# Walking an Antibody Across a Mixed Charged and Greasy Surface

The target is a plasmid stabilization protein from Lactococcus, possibly only one domain of it.

Target sequence: MRGTDLEYRIEYDPSVLDKISDIRDYISNVLLNPTTADKRVKNIFDDIEKIKYMPEGYPSADEKIGKRLSQKFDTRFTLIVSKKYMVFFFIDNQRIVVSHLLPTSTNYFDLFI

The binder is an antibody Fv with two chains, VH and VL, each numbered sequentially from its own first residue.

Starting design: VH: QVQLVESGGGLVKPGGSLRLSCAASGFDIDLIDMTWIRQAPGQGLEWVSYISFQTGETYYADSVKGRFTISRDNAKNSLFLQMNSLRVEDTAVYYCARLGRLSSWGVWGQGTTVTVSS VL: DIQMTQSPSSLSASVGDRVTITCRASQSIRNYLNWYQQKPGKAPKLLIYATDDLESGVPSRFSGSGSGTDFTLTISSLQPEDFATYYCQQYVKFPSYTFGQGTRLEIK

Computed backbone of the complex, before any changes:
């Protein structure tokens, strides 16, 4: 099957990396647990990396919500880190672009156009 | 405020060495890919080197491979370019930049000038 | 490496003119093209990413189009502050995201 011949590269929107930094800072500096902070960041990146295996098999966020997140790209989603976070991403050829990372309890409906 | 400030440029003779620094503020350098891009006098932009934040892998243009080394110090929130065996054609303004949306270079420093001359 | 060739190398235009700058890739880059503006003595500034998406704070008189190998940057009504050199950049072939040689825009 040709699916194993595809090489995907994950790219992060800077806002996602800023969010991950905020998560790390909160756990390390407010909750005073730098070891847990480092582990959380690692688990976030490890779970996102799994998207590479079958990125087109993930459900549509646009269909779930009934409206679009991006005018140009079809948005997909997954839950990561024991369902603590919602990740929105889109596929652009061989690129997987992670556009949002949000706590699962977030009211994200208003992000959609 | 997100900002990059380069330093360490100067006048150096061919065969010499320089170490450029790029101090980052307003974001964590350990969570984003970084690059060096240079511009020779009166010329266009040339990519020099790249470092991946996830893997630590480093990449170089053929013109500098084996002579230049990109690195970072996360405790100082800084990127570096060690330049050895310098040549006259390495004369340029050197910019650091961070990765932006869709593999663009969204934030640039103001540059530091390297002059390689006898 | 993918070669990026810009045309023209330089041009002069008047305030209010419509200006078009072109960029050609040596092979298909689909829509993986960015545009930068550089004013004398300053660092480059991102204008457009992904062929036609304007960066935040960029005036709407700037637009991009194209696909494959042929791309354009258009300034619909040239302003005095648009005097600059403009660069295209491909980002298909990691990590050597090569730039065009630049187009110098002079305002009469």
């Amino acid at each position: 099957m040709r699916g194993t011949d595809l090489e995907y590269r994950i790219e992060y929107d800077p806002s996602v990396l800023d969010k991950i930094s905020d998560i790390r800072d909160y756990i390390s500096n407010v909750l005073l647990n730098p070891t847990t902070a480092d582990k959380r960041v690692k688990n976030i990146f490890d779970d996102i990396e799994k998207i590479k295996y079958m990125p087109e098999g993930y459900p549509s966020a646009d269909e779930k919500i009934g409206k679009r997140l991006s005018q140009k790209f079809d948005t997909r989603f997954t839950l990561i880190v024991s369902k603590k976070y919602m990740v929105f991403f889109f596929i652009d050829n061989q690129r997987i672009v992670v556009s949002h990372l949000l706590p699962t309890s977030t009211n994200y409906f208003d992000l959609f156009i | 405020q997100v900002q990059l400030v380069e330093s360490g440029g100067g006048l150096v003779k061919p065969g010499g060495s320089l170490r450029l620094s790029c101090a980052a503020s307003g974001f964590d350098i350990d969570l984003i890919d970084m690059t060096w891009i240079r511009q020779a006098p009166g010329q266009g932009l040339e990519w020099v080197s790249y470092i991946s934040f996830q893997t630590g892998e480093t990449y170089y243009a053929d013109s500098v491979k084996g002579r230049f080394t990109i690195s970072r110090d996360n405790a100082k929130n800084s990127l570096f370019l060690q330049m050895n065996s310098l040549r006259v054609e390495d004369t340029a303004v050197y910019y650091c930049a961070r990765l932006g949306r869709l593999s663009s270079w969204g934030v640039w420093g103001q540059g530091t000038t390297v002059t390689v001359s006898s | 490496d993918i070669q990026m060739t810009q045309s023209p190398s330089s041009l002069s235009a008047s305030v209010g003119d419509r200006v078009t700058i072109t960029c050609r890739a040596s092979q298909s880059i689909r829509n993986y093209l960015n545009w930068y503006q550089q004013k004398p003595g300053k660092a480059p500034k991102l204008l457009i990413y992904a062929t036609d998406d304007l960066e935040s704070g960029v005036p709407s008189r700037f637009s991009g189009s194209g696909s494959g190998t042929d791309f354009t940057l258009t300034i619909s009504s040239l302003q005095p502050e648009d005097f600059a050199t403009y660069y295209c950049q491909q980002y298909v072939k990691f990590p050597s995201y090569t730039f065009g040689q630049g187009t110098r825009l002079e305002i009469k």

The chemical problem here is variety. Target Leu17, Ile20 and Phe45 offer a greasy patch, but charged residues crowd around it: Arg9, Arg24, Lys72 and Arg95 are positive, while Glu11, Asp13, Asp18 and Asp92 are negative. A binder must bury the first group while answering the charges of the second.

The effect of each sequence change is inferred from how a structure-prediction model rates the resulting interface, so structures and outcomes alike are computed, not measured. Whether any of these designs binds in reality is unknown. Each trial modifies the best design so far, called the template, and a variant replaces the template only if it is predicted to do better.

## Trial 1: VH p.Asp28Pro/p.Arg101Lys/p.Leu102Met, VL p.Phe94Tyr

Predicted binding affinity following VH p.Asp28Pro/p.Arg101Lys/p.Leu102Met with VL p.Phe94Tyr turns out higher, and this variant becomes the template. In CDR-H1, Asp28 pairs with target Arg24 and hydrogen-bonds to Ser21, but sits near the like charge of Asp25; Pro28 simply packs against Ser21. In CDR-H3, Lys101 keeps the salt bridge to target Asp13, while Met102 retains Val97 but gives up Phe90 and a backbone hydrogen bond to Glu11. In CDR-L3, Tyr94 still covers target Arg9. Relief of the repulsion near Asp25 may contribute, though four joint changes cannot be separated.

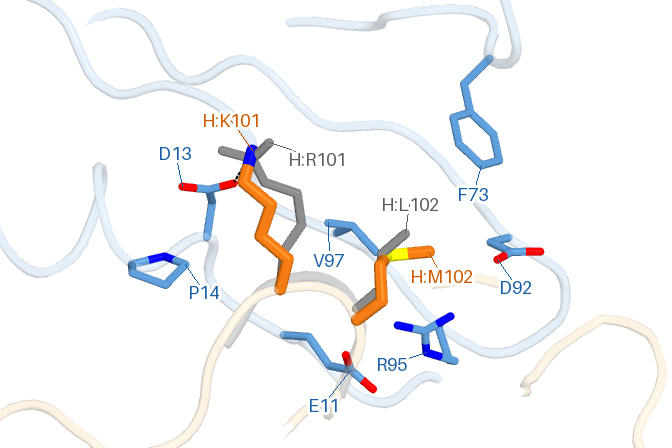
Close-up of VH p.Leu102Met and p.Arg101Lys, with old side chains in gray, new ones in orange and target residues, including Glu11, Asp13 and Val97, in blue. Only one of the repeated predictions is pictured each time, with dashes for its possible hydrogen bonds; the text goes by what most predictions agree on, which may be fewer bonds.

## Trial 2: VH p.Arg98Ser/p.Met102His

The thing to know about VH p.Arg98Ser/p.Met102His is that it is predicted to weaken the interaction with the target severely; the template stands. Both residues lie in CDR-H3. Arg98 only grazes target Pro14 and Asp18, and Ser98 has no steady contact. Met102 rests on target Val97, whereas His102 shifts to Phe73. A plausible reason is that the polar imidazole suits this greasy spot less well than methionine, but the pair is not resolved.

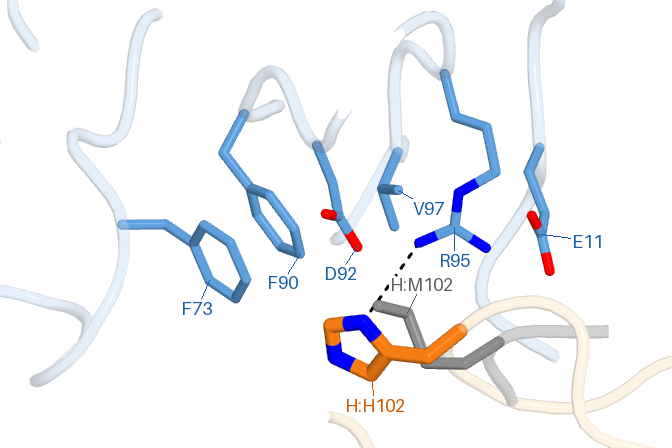
Close-up of VH p.Met102His near target Phe73, Phe90 and Val97.

## Trial 3: VH p.Leu99Met/p.Ser103Lys, VL p.Tyr32Thr/p.Tyr94Gln

Swapped into the template, the VH p.Leu99Met/p.Ser103Lys and VL p.Tyr32Thr/p.Tyr94Gln change is predicted to impair binding, so it is not kept. In CDR-H3, residue 99 makes only slight contact with target Pro14 either way, and Lys103 packs against Glu11 where Ser103 hydrogen-bonds to it. In CDR-L1, Tyr32 bonds to Asn93 and the backbone of Asp92 and covers Arg95; Thr32 merely skims Arg95. In CDR-L3, Gln94 loses Arg9. New salt-bridge contact from VH Arg98 to target Asp18 evidently does not compensate. The likeliest inference is that losing two aromatic rings costs contact area.

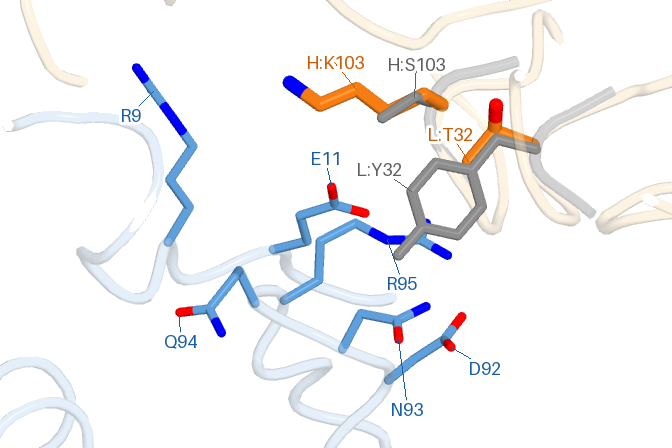
Close-up of VL p.Tyr32Thr and VH p.Ser103Lys near target Glu11, Asp92, Asn93 and Arg95.

## Trial 4: VH p.Leu31Phe, VL p.Tyr32Leu

Predicted binding affinity following VH p.Leu31Phe with VL p.Tyr32Leu turns out lower, and the template is unchanged. In CDR-H1, Phe31 keeps the contacts of Leu31 with target Ile20, Ser21, Arg24 and Phe45, and adds Val41. In CDR-L1, Leu32 retains only light contact with Asp92 and Asn93. Leucine's side chain cannot hydrogen-bond as tyrosine's does, which may explain part of the loss, but the trial does not say which substitution matters more.

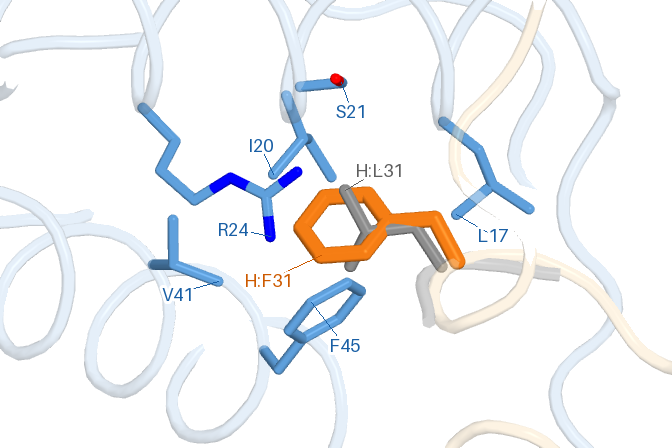
Close-up of VH p.Leu31Phe near target Ile20, Arg24, Val41 and Phe45.

## Trial 5: VH p.Gln54Val, VL p.Asn31Ser

The thing to know about VH p.Gln54Val with VL p.Asn31Ser is that it is predicted to weaken the interaction with the target by a large margin; neither is carried forward. Gln54, in CDR-H2, lightly touches target Tyr12, Phe45 and Glu49, while Val54 reaches only Tyr12. Asn31, in CDR-L1, brushes Asp92, and Ser31 has no lasting contact. Such faint contacts do not account for so large a drop.

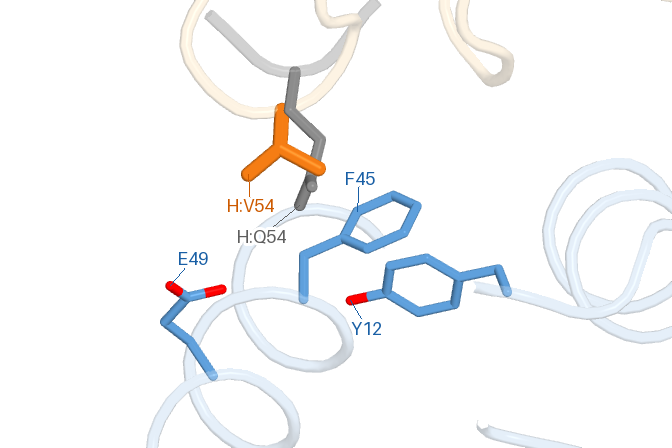
Close-up of VH p.Gln54Val near target Tyr12, Phe45 and Glu49.

## Trial 6: VH p.Gly100Tyr, VL p.Asp52Glu

Swapped into the template, the VH p.Gly100Tyr and VL p.Asp52Glu change is predicted to impair binding badly, and is dropped. In CDR-H3, Gly100 skims target Pro14, whereas Tyr100 packs firmly on it. In CDR-L2, Glu52 preserves the salt bridge to Lys72. Meanwhile, VH Phe53 loses Leu17. One inference is that a bulky side chain at position 100 disturbs its surroundings more than its new contact repays.

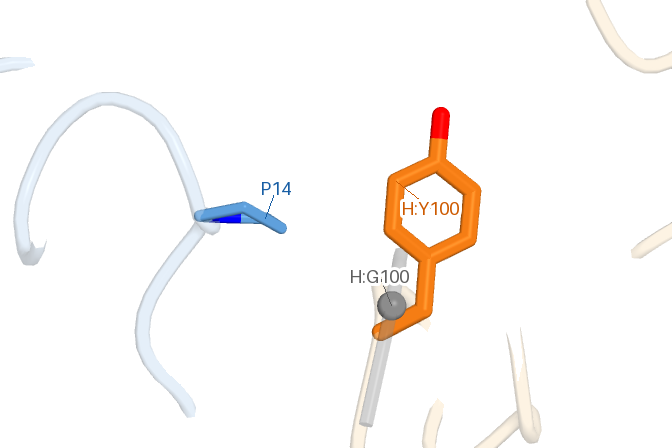
Close-up of VH p.Gly100Tyr near target Pro14.

## Trial 7: VH p.Leu99Lys/p.Lys101Phe, VL p.Tyr91Lys/p.Tyr94Gly

Predicted binding affinity following VH p.Leu99Lys/p.Lys101Phe with VL p.Tyr91Lys/p.Tyr94Gly turns out far lower, leaving the template in place. In the template, CDR-H3 Lys101 pairs with target Asp13, while CDR-L3 Tyr91 and Tyr94 cover Arg95 and Arg9. The model cannot place the variant reliably, so its new contacts cannot be read. Phe101 has no charge to offer Asp13, one likely contributor among four.

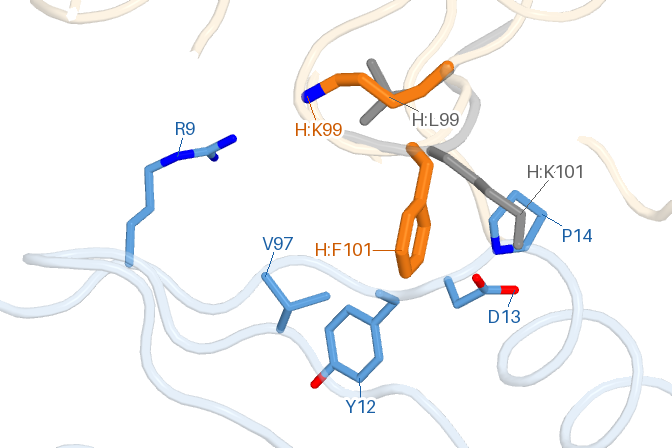
Close-up of VH p.Lys101Phe and p.Leu99Lys, laid onto the earlier design's pose, near target Asp13, Pro14 and Val97.

## Trial 8: VH p.Leu31Asn/p.Lys101Phe, VL p.Tyr32Asp/p.Tyr94Glu

The thing to know about VH p.Leu31Asn/p.Lys101Phe with VL p.Tyr32Asp/p.Tyr94Glu is that it is predicted to weaken the interaction with the target greatly; the template persists. Before the change, CDR-H1 Leu31 packs on target Ile20 and Phe45, CDR-H3 Lys101 pairs with Asp13, CDR-L1 Tyr32 engages Asp92, Asn93 and Arg95, and CDR-L3 Tyr94 covers Arg9. Again the predicted placement is too uncertain to describe what follows. Polar asparagine is probably a poor replacement for leucine on a greasy patch, though its share is unknown.

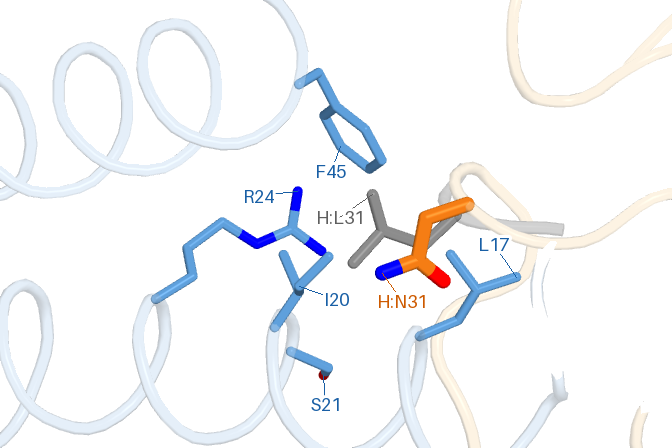
Close-up of VH p.Leu31Asn, laid onto the earlier design's pose, near target Ile20, Arg24 and Phe45.

## Trial 9: VH p.Gln54Leu

Swapped into the template, the VH p.Gln54Leu change is predicted to impair binding, and glutamine stays. This time the CDR-H2 position is tested alone. Leu54 packs more firmly on target Phe45 and Glu49 than Gln54 does, yet fares worse. Perhaps a purely greasy side chain is ill-suited beside charged Glu49, an idea that also fits the valine of Trial 5.

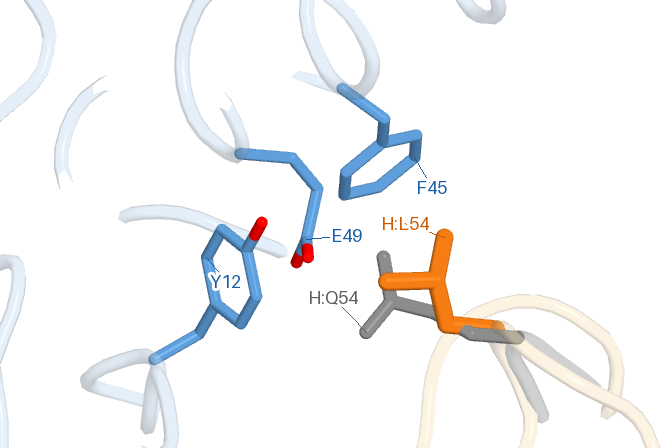
Close-up of VH p.Gln54Leu near target Tyr12, Phe45 and Glu49.

## Trial 10: VH p.Asp30Glu/p.Gly100Trp/p.Ser103His, VL p.Tyr91Trp

Predicted binding affinity following VH p.Asp30Glu/p.Gly100Trp/p.Ser103His with VL p.Tyr91Trp turns out lower, so the template remains. Locally, little is lost: CDR-H1 Glu30 keeps its salt bridge to target Arg24, CDR-H3 Trp100 packs on Pro14, His103 still hydrogen-bonds to Glu11, and CDR-L3 Trp91 covers Arg95. The losses are next door, where VH Leu31 leaves Ile20 and Arg24, and Ile32 leaves Leu17. The added bulk may shift CDR-H1, but no single substitution can be blamed.

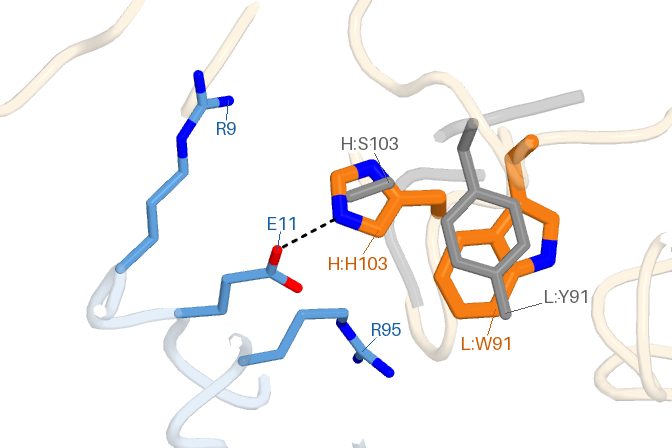
Close-up of VH p.Ser103His and VL p.Tyr91Trp near target Arg9, Glu11 and Arg95.

## Trial 11: VL p.Tyr91Phe

The thing to know about VL p.Tyr91Phe is that it is predicted to leave the interaction with the target essentially alone; the template keeps tyrosine. In CDR-L3, either ring packs on target Arg95. The inference is that the aromatic face matters here and the hydroxyl does not.

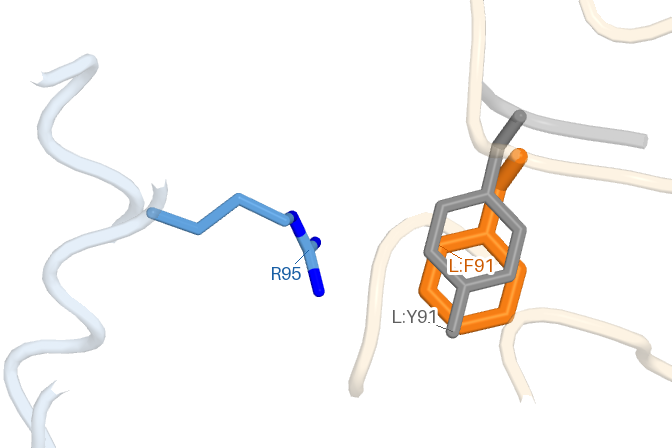
Close-up of VL p.Tyr91Phe near target Arg95.

## Trial 12: VH p.Leu31Tyr

Swapped into the template, the VH p.Leu31Tyr change is predicted to impair binding strongly, and leucine stays. Tyr31, in CDR-H1, keeps target Ile20, Ser21, Arg24 and Phe45, and adds Val41, while neighboring Ile32 gains Pro14. The contact list therefore does not explain the fall. Possibly the larger ring fits this pocket with strain, which would also agree with the phenylalanine of Trial 4.

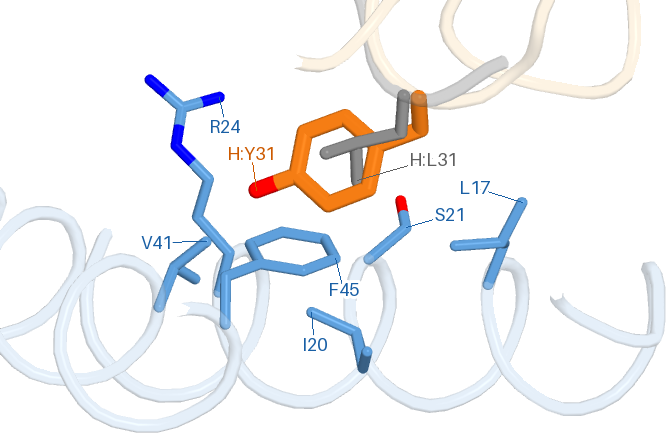
Close-up of VH p.Leu31Tyr near target Ile20, Arg24, Val41 and Phe45.

## Trial 13: VH p.Pro28Gln/p.Ser103Tyr

Predicted binding affinity following VH p.Pro28Gln/p.Ser103Tyr turns out much lower, and neither change is retained. In the template, CDR-H1 Pro28 packs on target Ser21 and CDR-H3 Ser103 hydrogen-bonds to Glu11. The variant's pose is too doubtful to interpret. Tyrosine is far larger than serine, so crowding at position 103 is a reasonable suspicion, not a demonstrated cause.

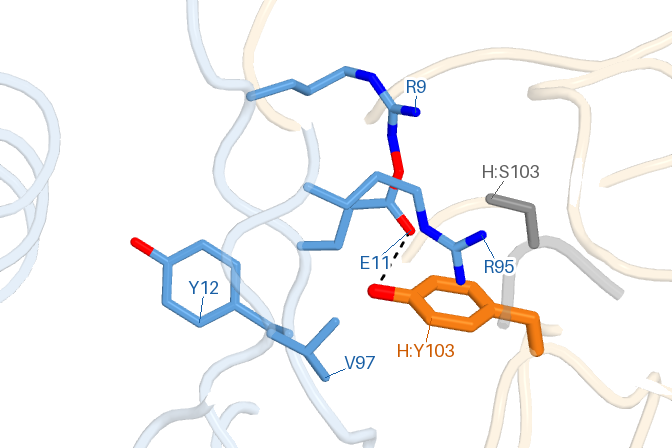
Close-up of VH p.Ser103Tyr near target Arg9, Glu11, Tyr12 and Arg95.

## Trial 14: VL p.Val92Asp/p.Ser96Arg

The thing to know about VL p.Val92Asp/p.Ser96Arg is that it is predicted to strengthen the interaction with the target; the pair enters the template. Neither CDR-L3 position has a steady target contact before or after. The one recorded gain is a hydrogen bond from VL Arg30, in CDR-L1, to target Gln94. Any benefit is presumably indirect, and the contacts do not reveal how it arises.

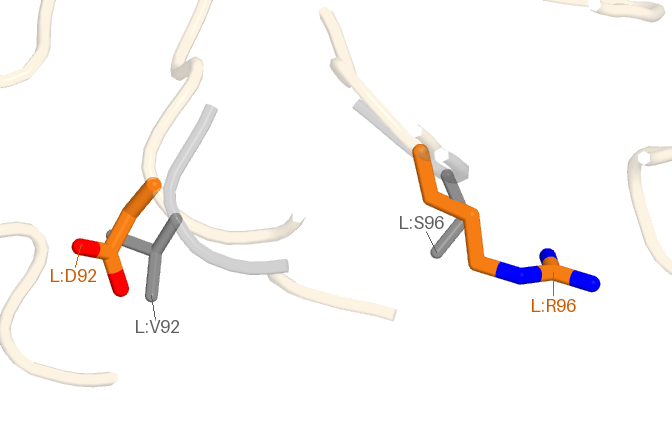
Close-up of VL p.Val92Asp and p.Ser96Arg, with no target residue close enough to be drawn.

## Trial 15: VH p.Asp30Leu, VL p.Tyr91Arg

Swapped into the template, the VH p.Asp30Leu and VL p.Tyr91Arg change is predicted to impair binding heavily, and is set aside. In CDR-H1, Leu30 loses the salt bridge to target Arg24 and touches nothing steadily. In CDR-L3, Arg91 gains salt bridges to Glu11 and Asp92, but meets the like charge of Arg95. VH Leu31 also loses Ile20 and Arg24, and Phe53 loses Leu17. Leaving Arg24 without its acidic partner is a likely cost, though the two substitutions are not separated.

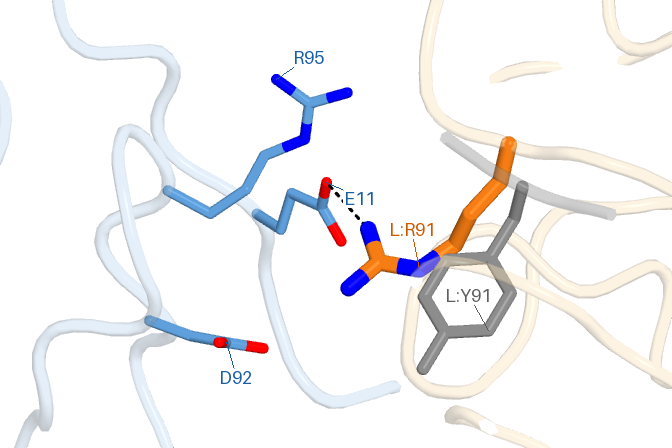
Close-up of VL p.Tyr91Arg near target Glu11, Asp92 and Arg95.

## Trial 16: VH p.Ile32Trp

Predicted binding affinity following VH p.Ile32Trp turns out higher, and tryptophan joins the template. In CDR-H1, Ile32 packs on target Leu17 alone; Trp32 covers Leu17 and also Pro14 and Asp18. As a single substitution, it can claim the gain, which probably reflects the broader aromatic surface.

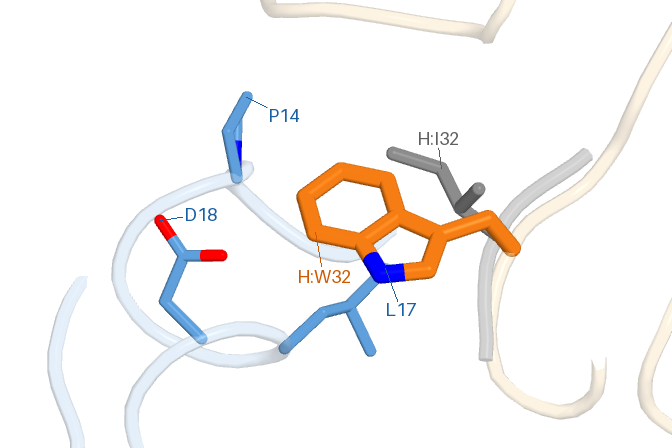
Close-up of VH p.Ile32Trp near target Pro14, Leu17 and Asp18.

## Trial 17: VH p.Pro28Val

The thing to know about VH p.Pro28Val is that it is predicted to leave the interaction with the target about as it was; the template keeps proline. In CDR-H1, Pro28 packs on target Ser21, while Val28 only grazes Arg24. This edge position seems to tolerate either small, uncharged side chain.

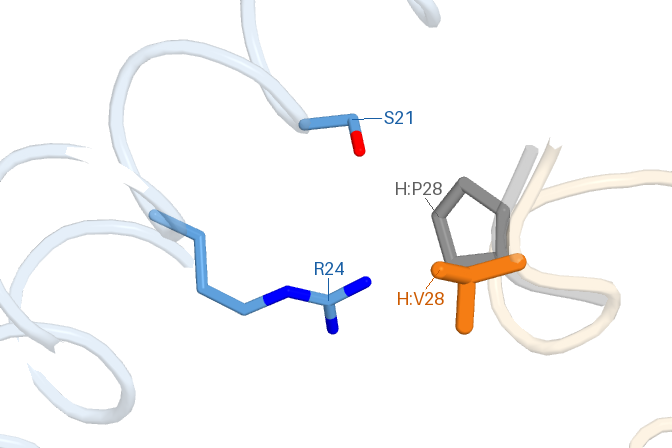
Close-up of VH p.Pro28Val near target Ser21 and Arg24.

## Trial 18: VH p.Gly100Gln

Swapped into the template, the VH p.Gly100Gln change is predicted to impair binding sharply, and glycine stays. Gln100, in CDR-H3, touches target Glu11 and Pro14 only lightly. Nearby, Met102 and Ser103 even gain backbone hydrogen bonds to Glu11, so the contacts do not explain the loss. Perhaps the loop needs glycine's freedom from a side chain.

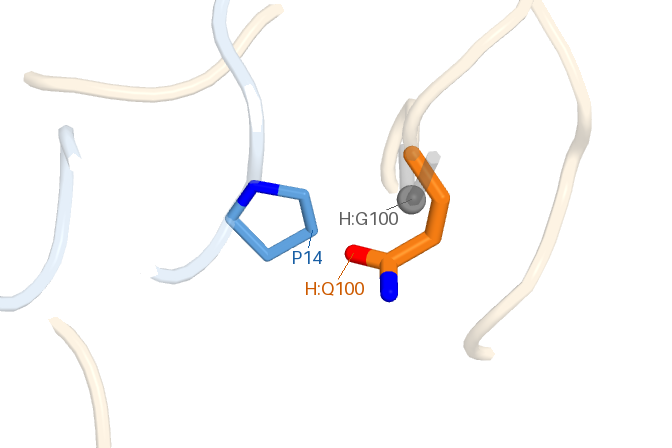
Close-up of VH p.Gly100Gln near target Pro14.

## The best design overall

The template from Trial 16 finishes as the best design, predicted to be far better than the start. It combines the substitutions of Trials 1, 14 and 16.

Final design: VH: QVQLVESGGGLVKPGGSLRLSCAASGFPIDLWDMTWIRQAPGQGLEWVSYISFQTGETYYADSVKGRFTISRDNAKNSLFLQMNSLRVEDTAVYYCARLGKMSSWGVWGQGTTVTVSS VL: DIQMTQSPSSLSASVGDRVTITCRASQSIRNYLNWYQQKPGKAPKLLIYATDDLESGVPSRFSGSGSGTDFTLTISSLQPEDFATYYCQQYDKYPRYTFGQGTRLEIK

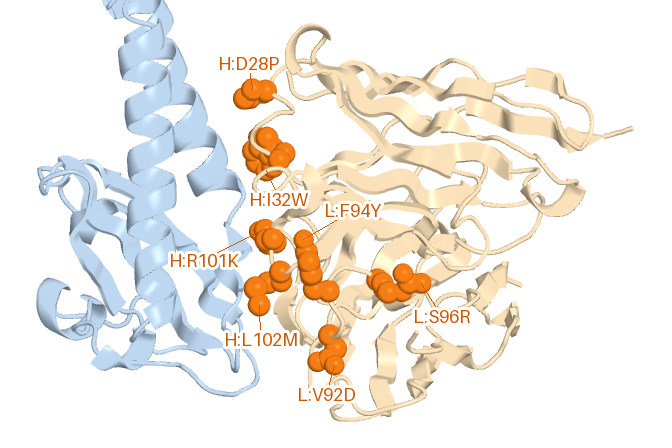
The whole final complex, with the target in pale blue, the binder in pale orange and the side chains that differ from the start as orange spheres.

## What this target wants from a binder

The predictions favor a greasy VH CDR-H1 flanked by acid. Position 32 rewards a broad aromatic over target Pro14, Leu17 and Asp18. Position 31 favors leucine: tyrosine alone does much worse, and phenylalanine and asparagine appear only in losing combinations. An acid at position 30 answers target Arg24, and position 28 accepts proline or valine.

Elsewhere in VH, position 54 favors glutamine over leucine, and probably over valine. Position 100 favors glycine; glutamine alone is costly, and tyrosine and tryptophan fall in losing sets. Serine at 103 suits target Glu11, while the larger lysine, histidine and tyrosine appear only in losing combinations. A basic residue at 101 can pair with Asp13.

In VL, position 91 favors a flat aromatic over target Arg95, tyrosine or phenylalanine equally, and basic replacements look risky. Tyrosines at 32 and 94 serve Asp92, Asn93, Arg95 and Arg9, although their replacements were never tested alone. Acids at 52 and 53 hold Lys72. Above all, the predictions advise against judging a substitution by added contacts alone: several variants gain local packing and still fare worse.